Scientist: The target is a bacterial 3-hydroxyacyl-ACP dehydratase: MRLTNGLFIIESIQDTEGGFEAVLRTNPEHPIYKAHFPGSPITPGVCIIQAAGELLEKILNRKLYLKTVKNVKFLSVIIPEEGKKIRYSFSNIAEDENGVKTQVVVSDDSTVYAKISLIFSNERL

The starting nanobody, numbered sequentially, is: QVQLVETGGGSVQAGDSLTLSCAASERISSIEVIGWYRQVPGKEREPVAALGSWDGRTNYADSVEGRFTISRDNAKNTMYLRMSSLKPEDTAVYYCAAKFLRKGSELRTYWGQGTQVTVSS

In silico complex, binder last:
Amino acid sequence: MRLTNGLFIIESIQDTEGGFEAVLRTNPEHPIYKAHFPGSPITPGVCIIQAAGELLEKILNRKLYLKTVKNVKFLSVIIPEEGKKIRYSFSNIAEDENGVKTQVVVSDDSTVYAKISLIFSNERL
Amino acid sequence: QVQLVETGGGSVQAGDSLTLSCAASERISSIEVIGWYRQVPGKEREPVAALGSWDGRTNYADSVEGRFTISRDNAKNTMYLRMSSLKPEDTAVYYCAAKFLRKGSELRTYWGQGTQVTVSS
Repeated sequence: MRLTNGLFIIESIQDTEGGFEAVLRTNPEHPIYKAHFPGSPITPGVCIIQAAGELLEKILNRKLYLKTVKNVKFLSVIIPEEGKKIRYSFSNIAEDENGVKTQVVVSDDSTVYAKISLIFSNERL
Repeated sequence: QVQLVETGGGSVQAGDSLTLSCAASERISSIEVIGWYRQVPGKEREPVAALGSWDGRTNYADSVEGRFTISRDNAKNTMYLRMSSLKPEDTAVYYCAAKFLRKGSELRTYWGQGTQVTVSS
């Protein structure tokens, strides 16, 4: 699955002291926005979470299976716009017997869109 | 326990080329980031080059761009820094670093012990 089939385009991925940061460009032409919602395009929360998982799979070079959405706060809607960029900041990345966990903040320079805590399995559930 | 071992340092003349190697004690095919850093005595360690495994993109310090090349050979479990057109200002101890996630641990960076590069004018 490629970032929910073209919903976002990866501009960059960089390491940070506490983790990783991905910069993505929104795609206002994505067909999902015809349905969600006509005349008022809003990025679905499930797609925001799926994109975090796809990014983490790429960053860690592993297949990951979402196990738990431990906490999620959608603080602002992501409205797609031509040229708009958002950042996925991954922190507190760790692995134990229950899987791989991370915290994710989705933001841009002025707005925090989501704060998400996720746990993934290395094995198909 | 992951160990990173740098080799290939030495004394050379300005304008020469030198290739540094960094071998890992364990298989590192899943290393997320590899990097080279350098340190002049009395100064802070500074980044030189980095390679992200996710897309193979490289980043270089402005002072070495166009002269240095970072690479890896997964079959040999080894990372490289090819340094060309060396200048006396490149004299430093060079460290390799690898960032990856191990089961039972948080994501962290592992460091080599360093190798000396000395460039005479």

Colleague: All structures here are models, so every effect on binding is a prediction rather than a measurement.

Scientist: What does isoleucine in place of the binder's Ser53 do? That CDR2 serine only grazes the target's Ile59.

Colleague: The design ranks far lower than the template, our best design so far, and has no reliable binding pose. So faint a contact explains little, though a branched side chain may crowd the loop.

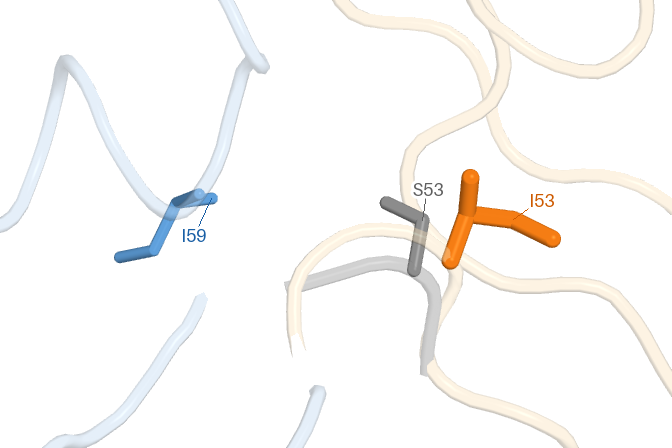
Isoleucine in place of Ser53, overlaid on the template's pose near Ile59, with the old side chain gray, the new one orange and target residues blue. Here and below, any dashes link polar atoms that lie close in one sampled model; a bond that most other predictions lack is treated as absent in the text.

Scientist: In CDR3, Leu107 rests against the target's Phe20 and Ile93 and shares a backbone hydrogen bond with Ile93. What about phenylalanine in its place?

Colleague: It is predicted to bind much worse. No convincing complex emerges, perhaps because a rigid ring fits differently from leucine.

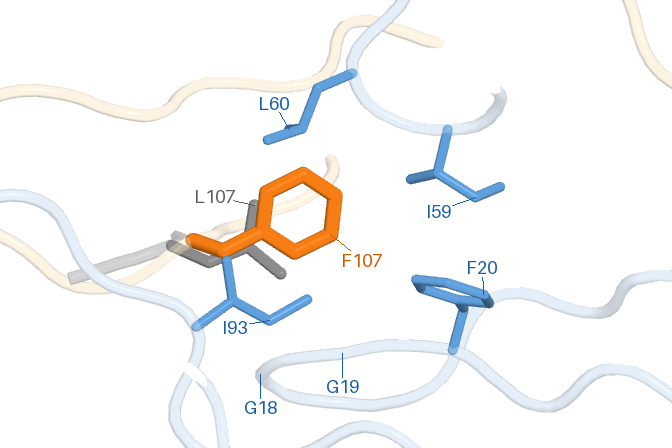
Phenylalanine in place of Leu107, near the target's Phe20, Leu60 and Ile93.

Scientist: And histidine in place of Leu101? This CDR3 leucine contacts the target's Ile93, Ala94, Glu95 and Val100, and its backbone hydrogen-bonds to Arg62.

Colleague: That design is expected to be a far weaker binder. Its pose is uncertain, and a polar ring probably suits this largely hydrophobic patch poorly.

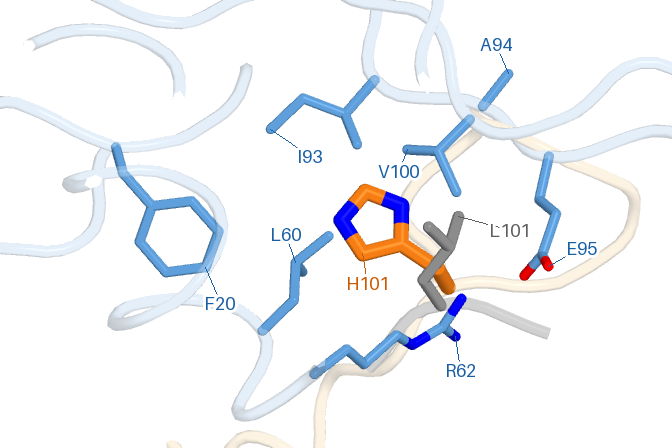
Histidine in place of Leu101, overlaid on the template's pose near the target's Arg62, Ile93 and Val100.

Scientist: How about asparagine in place of Leu101, against the same patch?

Colleague: It ranks much lower, with no dependable pose. Asparagine is close to leucine in size, which suggests that the site needs nonpolar character as well as shape.

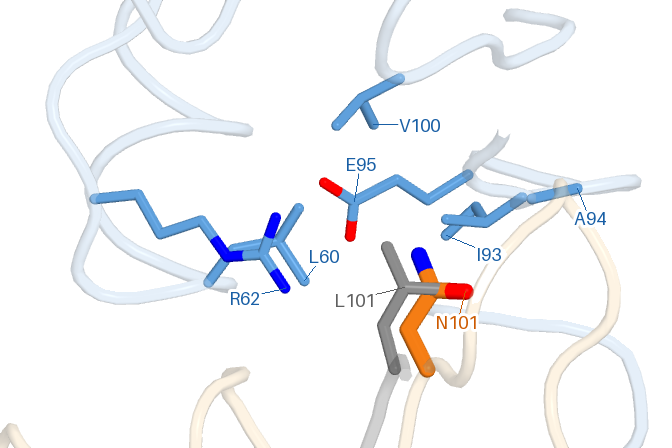
Asparagine in place of Leu101, overlaid on the template's pose near the target's Ile93, Ala94 and Val100.

Scientist: The binder's Val33, in CDR1, lies against the target's Asp15. What happens with glycine in its place?

Colleague: Predicted binding is far worse, and the placement on the target is unresolved. Losing the side chain may leave a gap and loosen the loop.

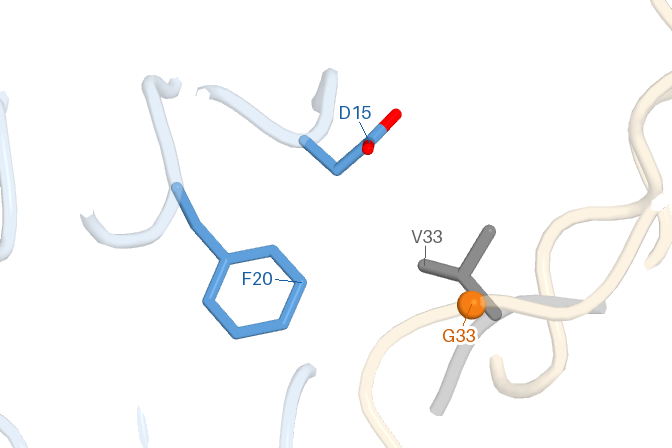
Glycine in place of Val33, overlaid on the template's pose near the target's Asp15 and Phe20.

Scientist: What about aspartate in place of Leu101, which touches Ile93 and Val100 near the target's Arg62?

Colleague: This ranks far below the template and yields no trustworthy pose. Burying a charge against hydrophobic residues likely costs more than the arginine could repay.

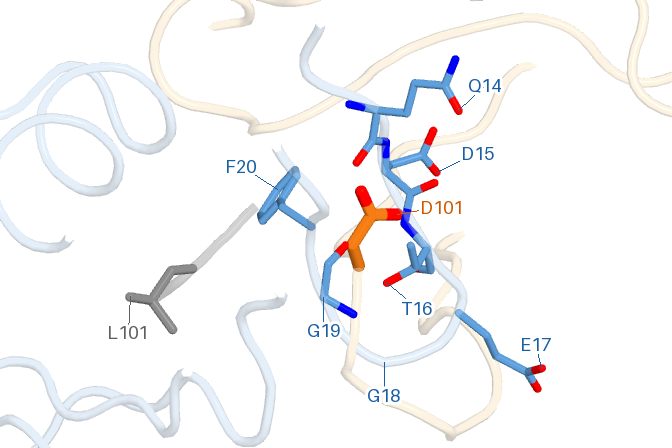
Aspartate in place of Leu101, overlaid on the template's pose, with target residues Gln14 through Phe20.

Scientist: Take tyrosine in place of Leu107, the binder's contact with Phe20 and Ile93.

Colleague: It ranks about the same, so the template stays. Tyrosine keeps the packing and backbone bond with Ile93, but trades Phe20 for Gly19 and Leu60. The binder's Glu32 shifts from Leu60 to Ile59 and nears the like-charged Asp15, while its Trp54 loses Phe20 and its Glu106 loses Ala94. Gains and losses may cancel, but the contacts don't explain why phenylalanine fares so differently.

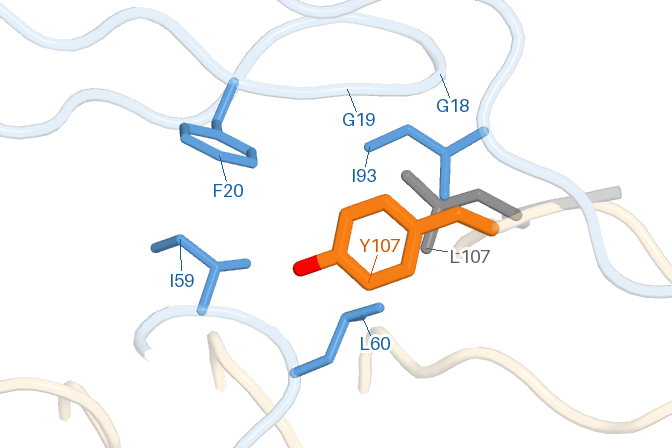
Tyrosine in place of Leu107, near the target's Gly19, Phe20, Leu60 and Ile93.

Scientist: And lysine in place of Leu101, whose target neighbors include Glu95 as well as Ile93 and Val100?

Colleague: A much weaker binder is expected, again without a credible pose. Polar and charged replacements all fare badly here, pointing to a need for hydrophobic packing.

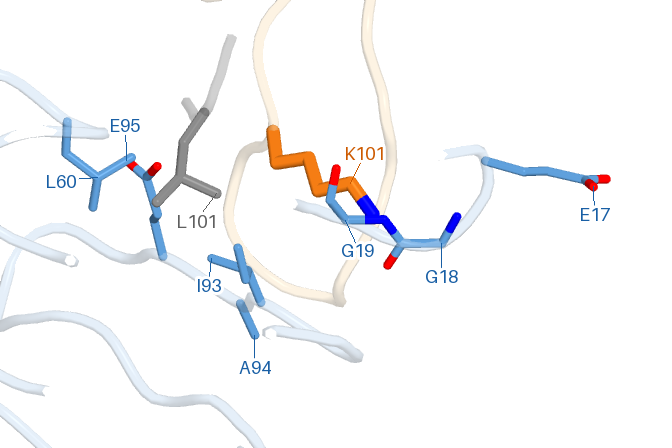
Lysine in place of Leu101, with the target's Leu60, Ile93 and Glu95.

Scientist: Arg102, in the binder's CDR3, just brushes the target's Glu95. What does leucine in its place do?

Colleague: The design is predicted to bind far worse, and its pose is in doubt. The direct contact hardly accounts for that, though the positive charge may complement this acidic stretch of the target.

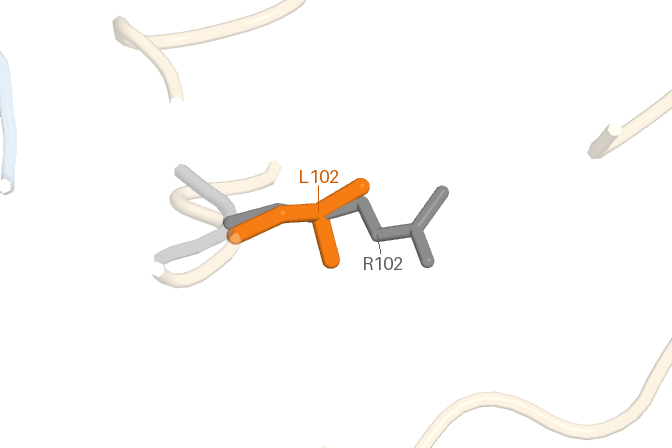
Leucine in place of Arg102, with no target residue close enough to draw.

Scientist: What about proline in place of Glu106, a CDR3 residue lying against the target's Ala94?

Colleague: It ranks higher and becomes the template. Proline only skims Ile93 and Ala94, while the binder's Lys103 gains contact with Asp96. The benefit may come from stiffening the loop or removing a negative charge near the target's acidic residues.

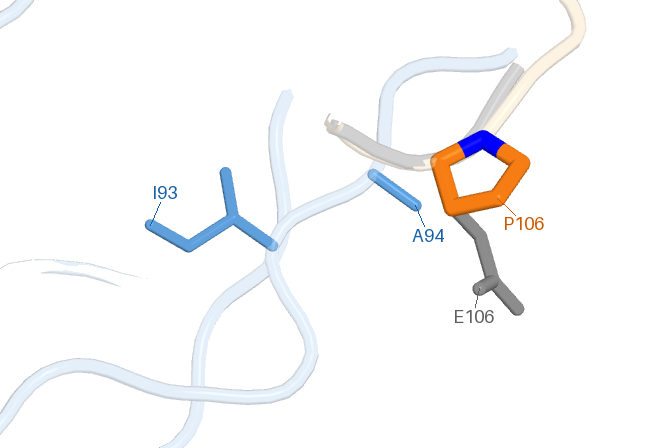
Proline in place of Glu106, beside the target's Ile93 and Ala94.

Scientist: In this template, CDR2's Trp54 touches the target's Ile13, Gln14, Phe20, Lys58 and Ile59, and its backbone hydrogen-bonds to Lys58. How does phenylalanine in its place fare?

Colleague: It is expected to be a weaker binder, so tryptophan stays. Phenylalanine retains Ile13, Phe20 and Ile59 but loses Gln14 and Lys58, including the hydrogen bond. Although the binder's Val33 picks up Phe20, the smaller ring probably covers too little surface.

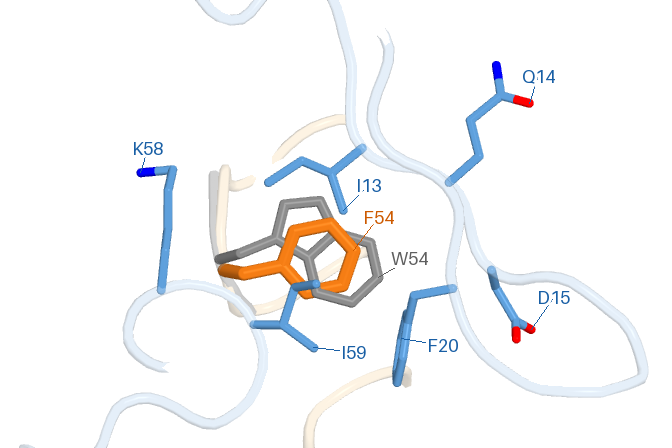
Phenylalanine in place of Trp54, among the target's Ile13, Gln14, Phe20, Lys58 and Ile59.

Scientist: And glutamine in place of Glu32, which sits in CDR1 against the target's Phe20 and Leu60?

Colleague: That design is predicted to bind better and takes over as the template. Glutamine keeps both contacts, adds Ile59 and hydrogen-bonds to the backbone of Leu60. A neutral amide is likely easier to bury among these hydrophobic residues, and it can donate a hydrogen bond where charged glutamate cannot.

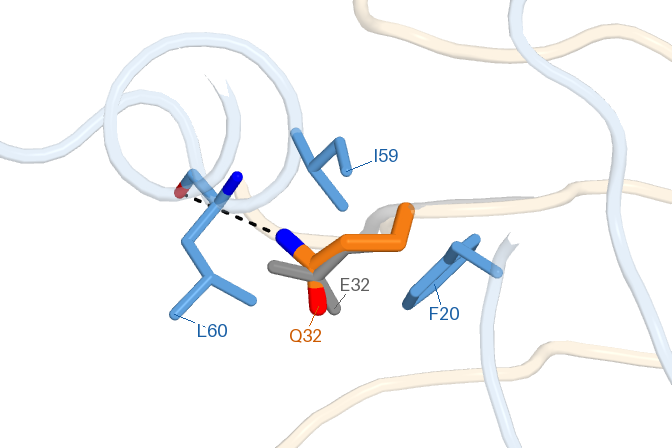
Glutamine in place of Glu32, beside the target's Phe20, Ile59 and Leu60.

Scientist: With Gln32 and Pro106 present, what about tyrosine in place of Leu107, which still touches Phe20 and Ile93?

Colleague: Here it ranks lower, and leucine remains. Tyrosine again holds Ile93 and swaps Phe20 for Gly19 and Leu60. The binder's Gln32 loses Phe20, and its Trp54 loses Gln14 and a hydrogen bond to Ile13's backbone. The ring seems to displace neighboring contacts, at a cost that depends on the rest of the binder.

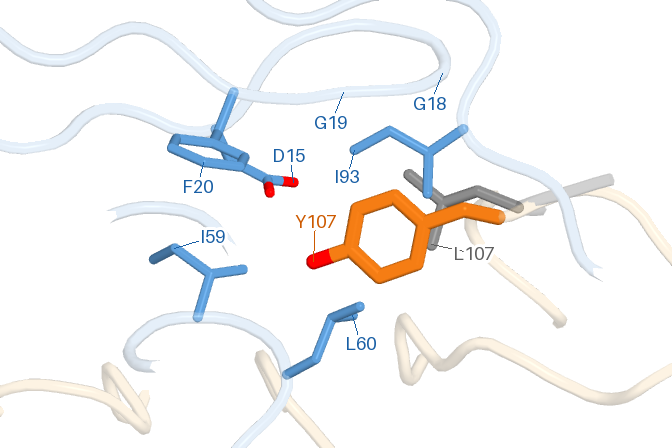
Tyrosine in place of Leu107 in the updated template, near the target's Gly19, Phe20, Leu60 and Ile93.

Scientist: Gly52, in the binder's CDR2, has no lasting contact with the target. What does tyrosine in its place do?

Colleague: A stronger binder is expected, and this becomes the template. Tyrosine lies against the target's Asp15, and the binder's Arg57 gains hydrogen bonds to Gln14 and the backbone of Ile13. The ring probably fills unused space and may help position that arginine.

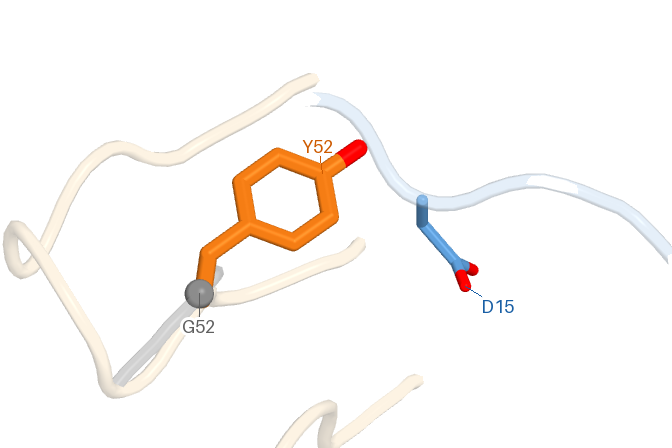
Tyrosine in place of Gly52, beside the target's Asp15.

Scientist: How about phenylalanine in place of Pro106, which lightly touches the target's Ile93 and Ala94?

Colleague: The ranking is essentially unchanged, so proline stays. Phenylalanine contacts Asn92 and Ala94, and the backbone of the binder's Leu101 hydrogen-bonds to Arg62. Two such different residues faring alike suggests that shedding glutamate matters more than stiffening the loop.

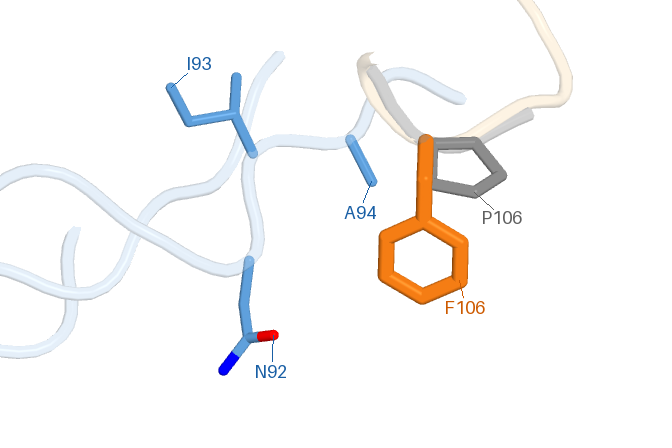
Phenylalanine in place of Pro106, near the target's Asn92, Ile93 and Ala94.

Scientist: Which design is best overall?

Colleague: The one with glutamine in place of Glu32, tyrosine in place of Gly52 and proline in place of Glu106. It ranks far higher than the start, with a confidently predicted interface.

Its sequence is: QVQLVETGGGSVQAGDSLTLSCAASERISSIQVIGWYRQVPGKEREPVAALYSWDGRTNYADSVEGRFTISRDNAKNTMYLRMSSLKPEDTAVYYCAAKFLRKGSPLRTYWGQGTQVTVSS

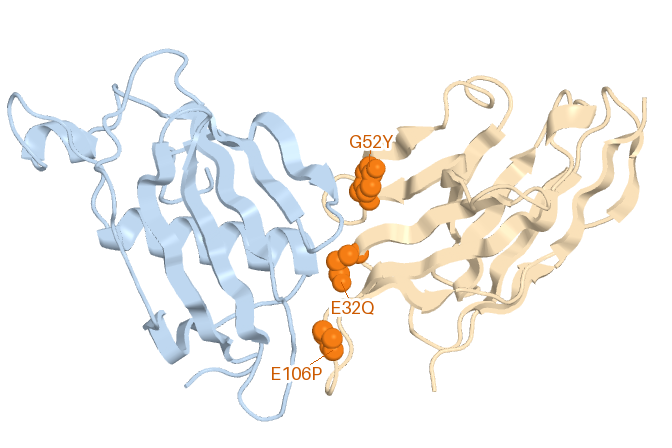
The final complex, with the target pale blue, the binder pale orange and the side chains that differ from the start as orange spheres.

Scientist: So what does this target want from a binder?

Colleague: The predictions favor hydrophobic packing framed by hydrogen bonds. The binder's Leu101 covers the target's Ile93 and Val100, Leu107 meets Phe20 and Ile93, and the broad ring of Trp54 spans Ile13, Phe20, Lys58 and Ile59. Around the target's Asp15, they favor valine at binder position 33 and tyrosine at 52. Two more binder residues hold the site in the model, though no replacement tests them: Lys99 forms a salt bridge with Asp15, and Gly104 makes a backbone bond with Glu95.

A neutral amide suits binder position 32, and uncharged proline or phenylalanine suits 106. The predictions argue against glutamate at either position, polar or charged residues at 101, aromatic rings at 107, and smaller side chains at 33 or 54. They also favor keeping Ser53 and Arg102 over the hydrophobic replacements tried, even though both hardly touch the target.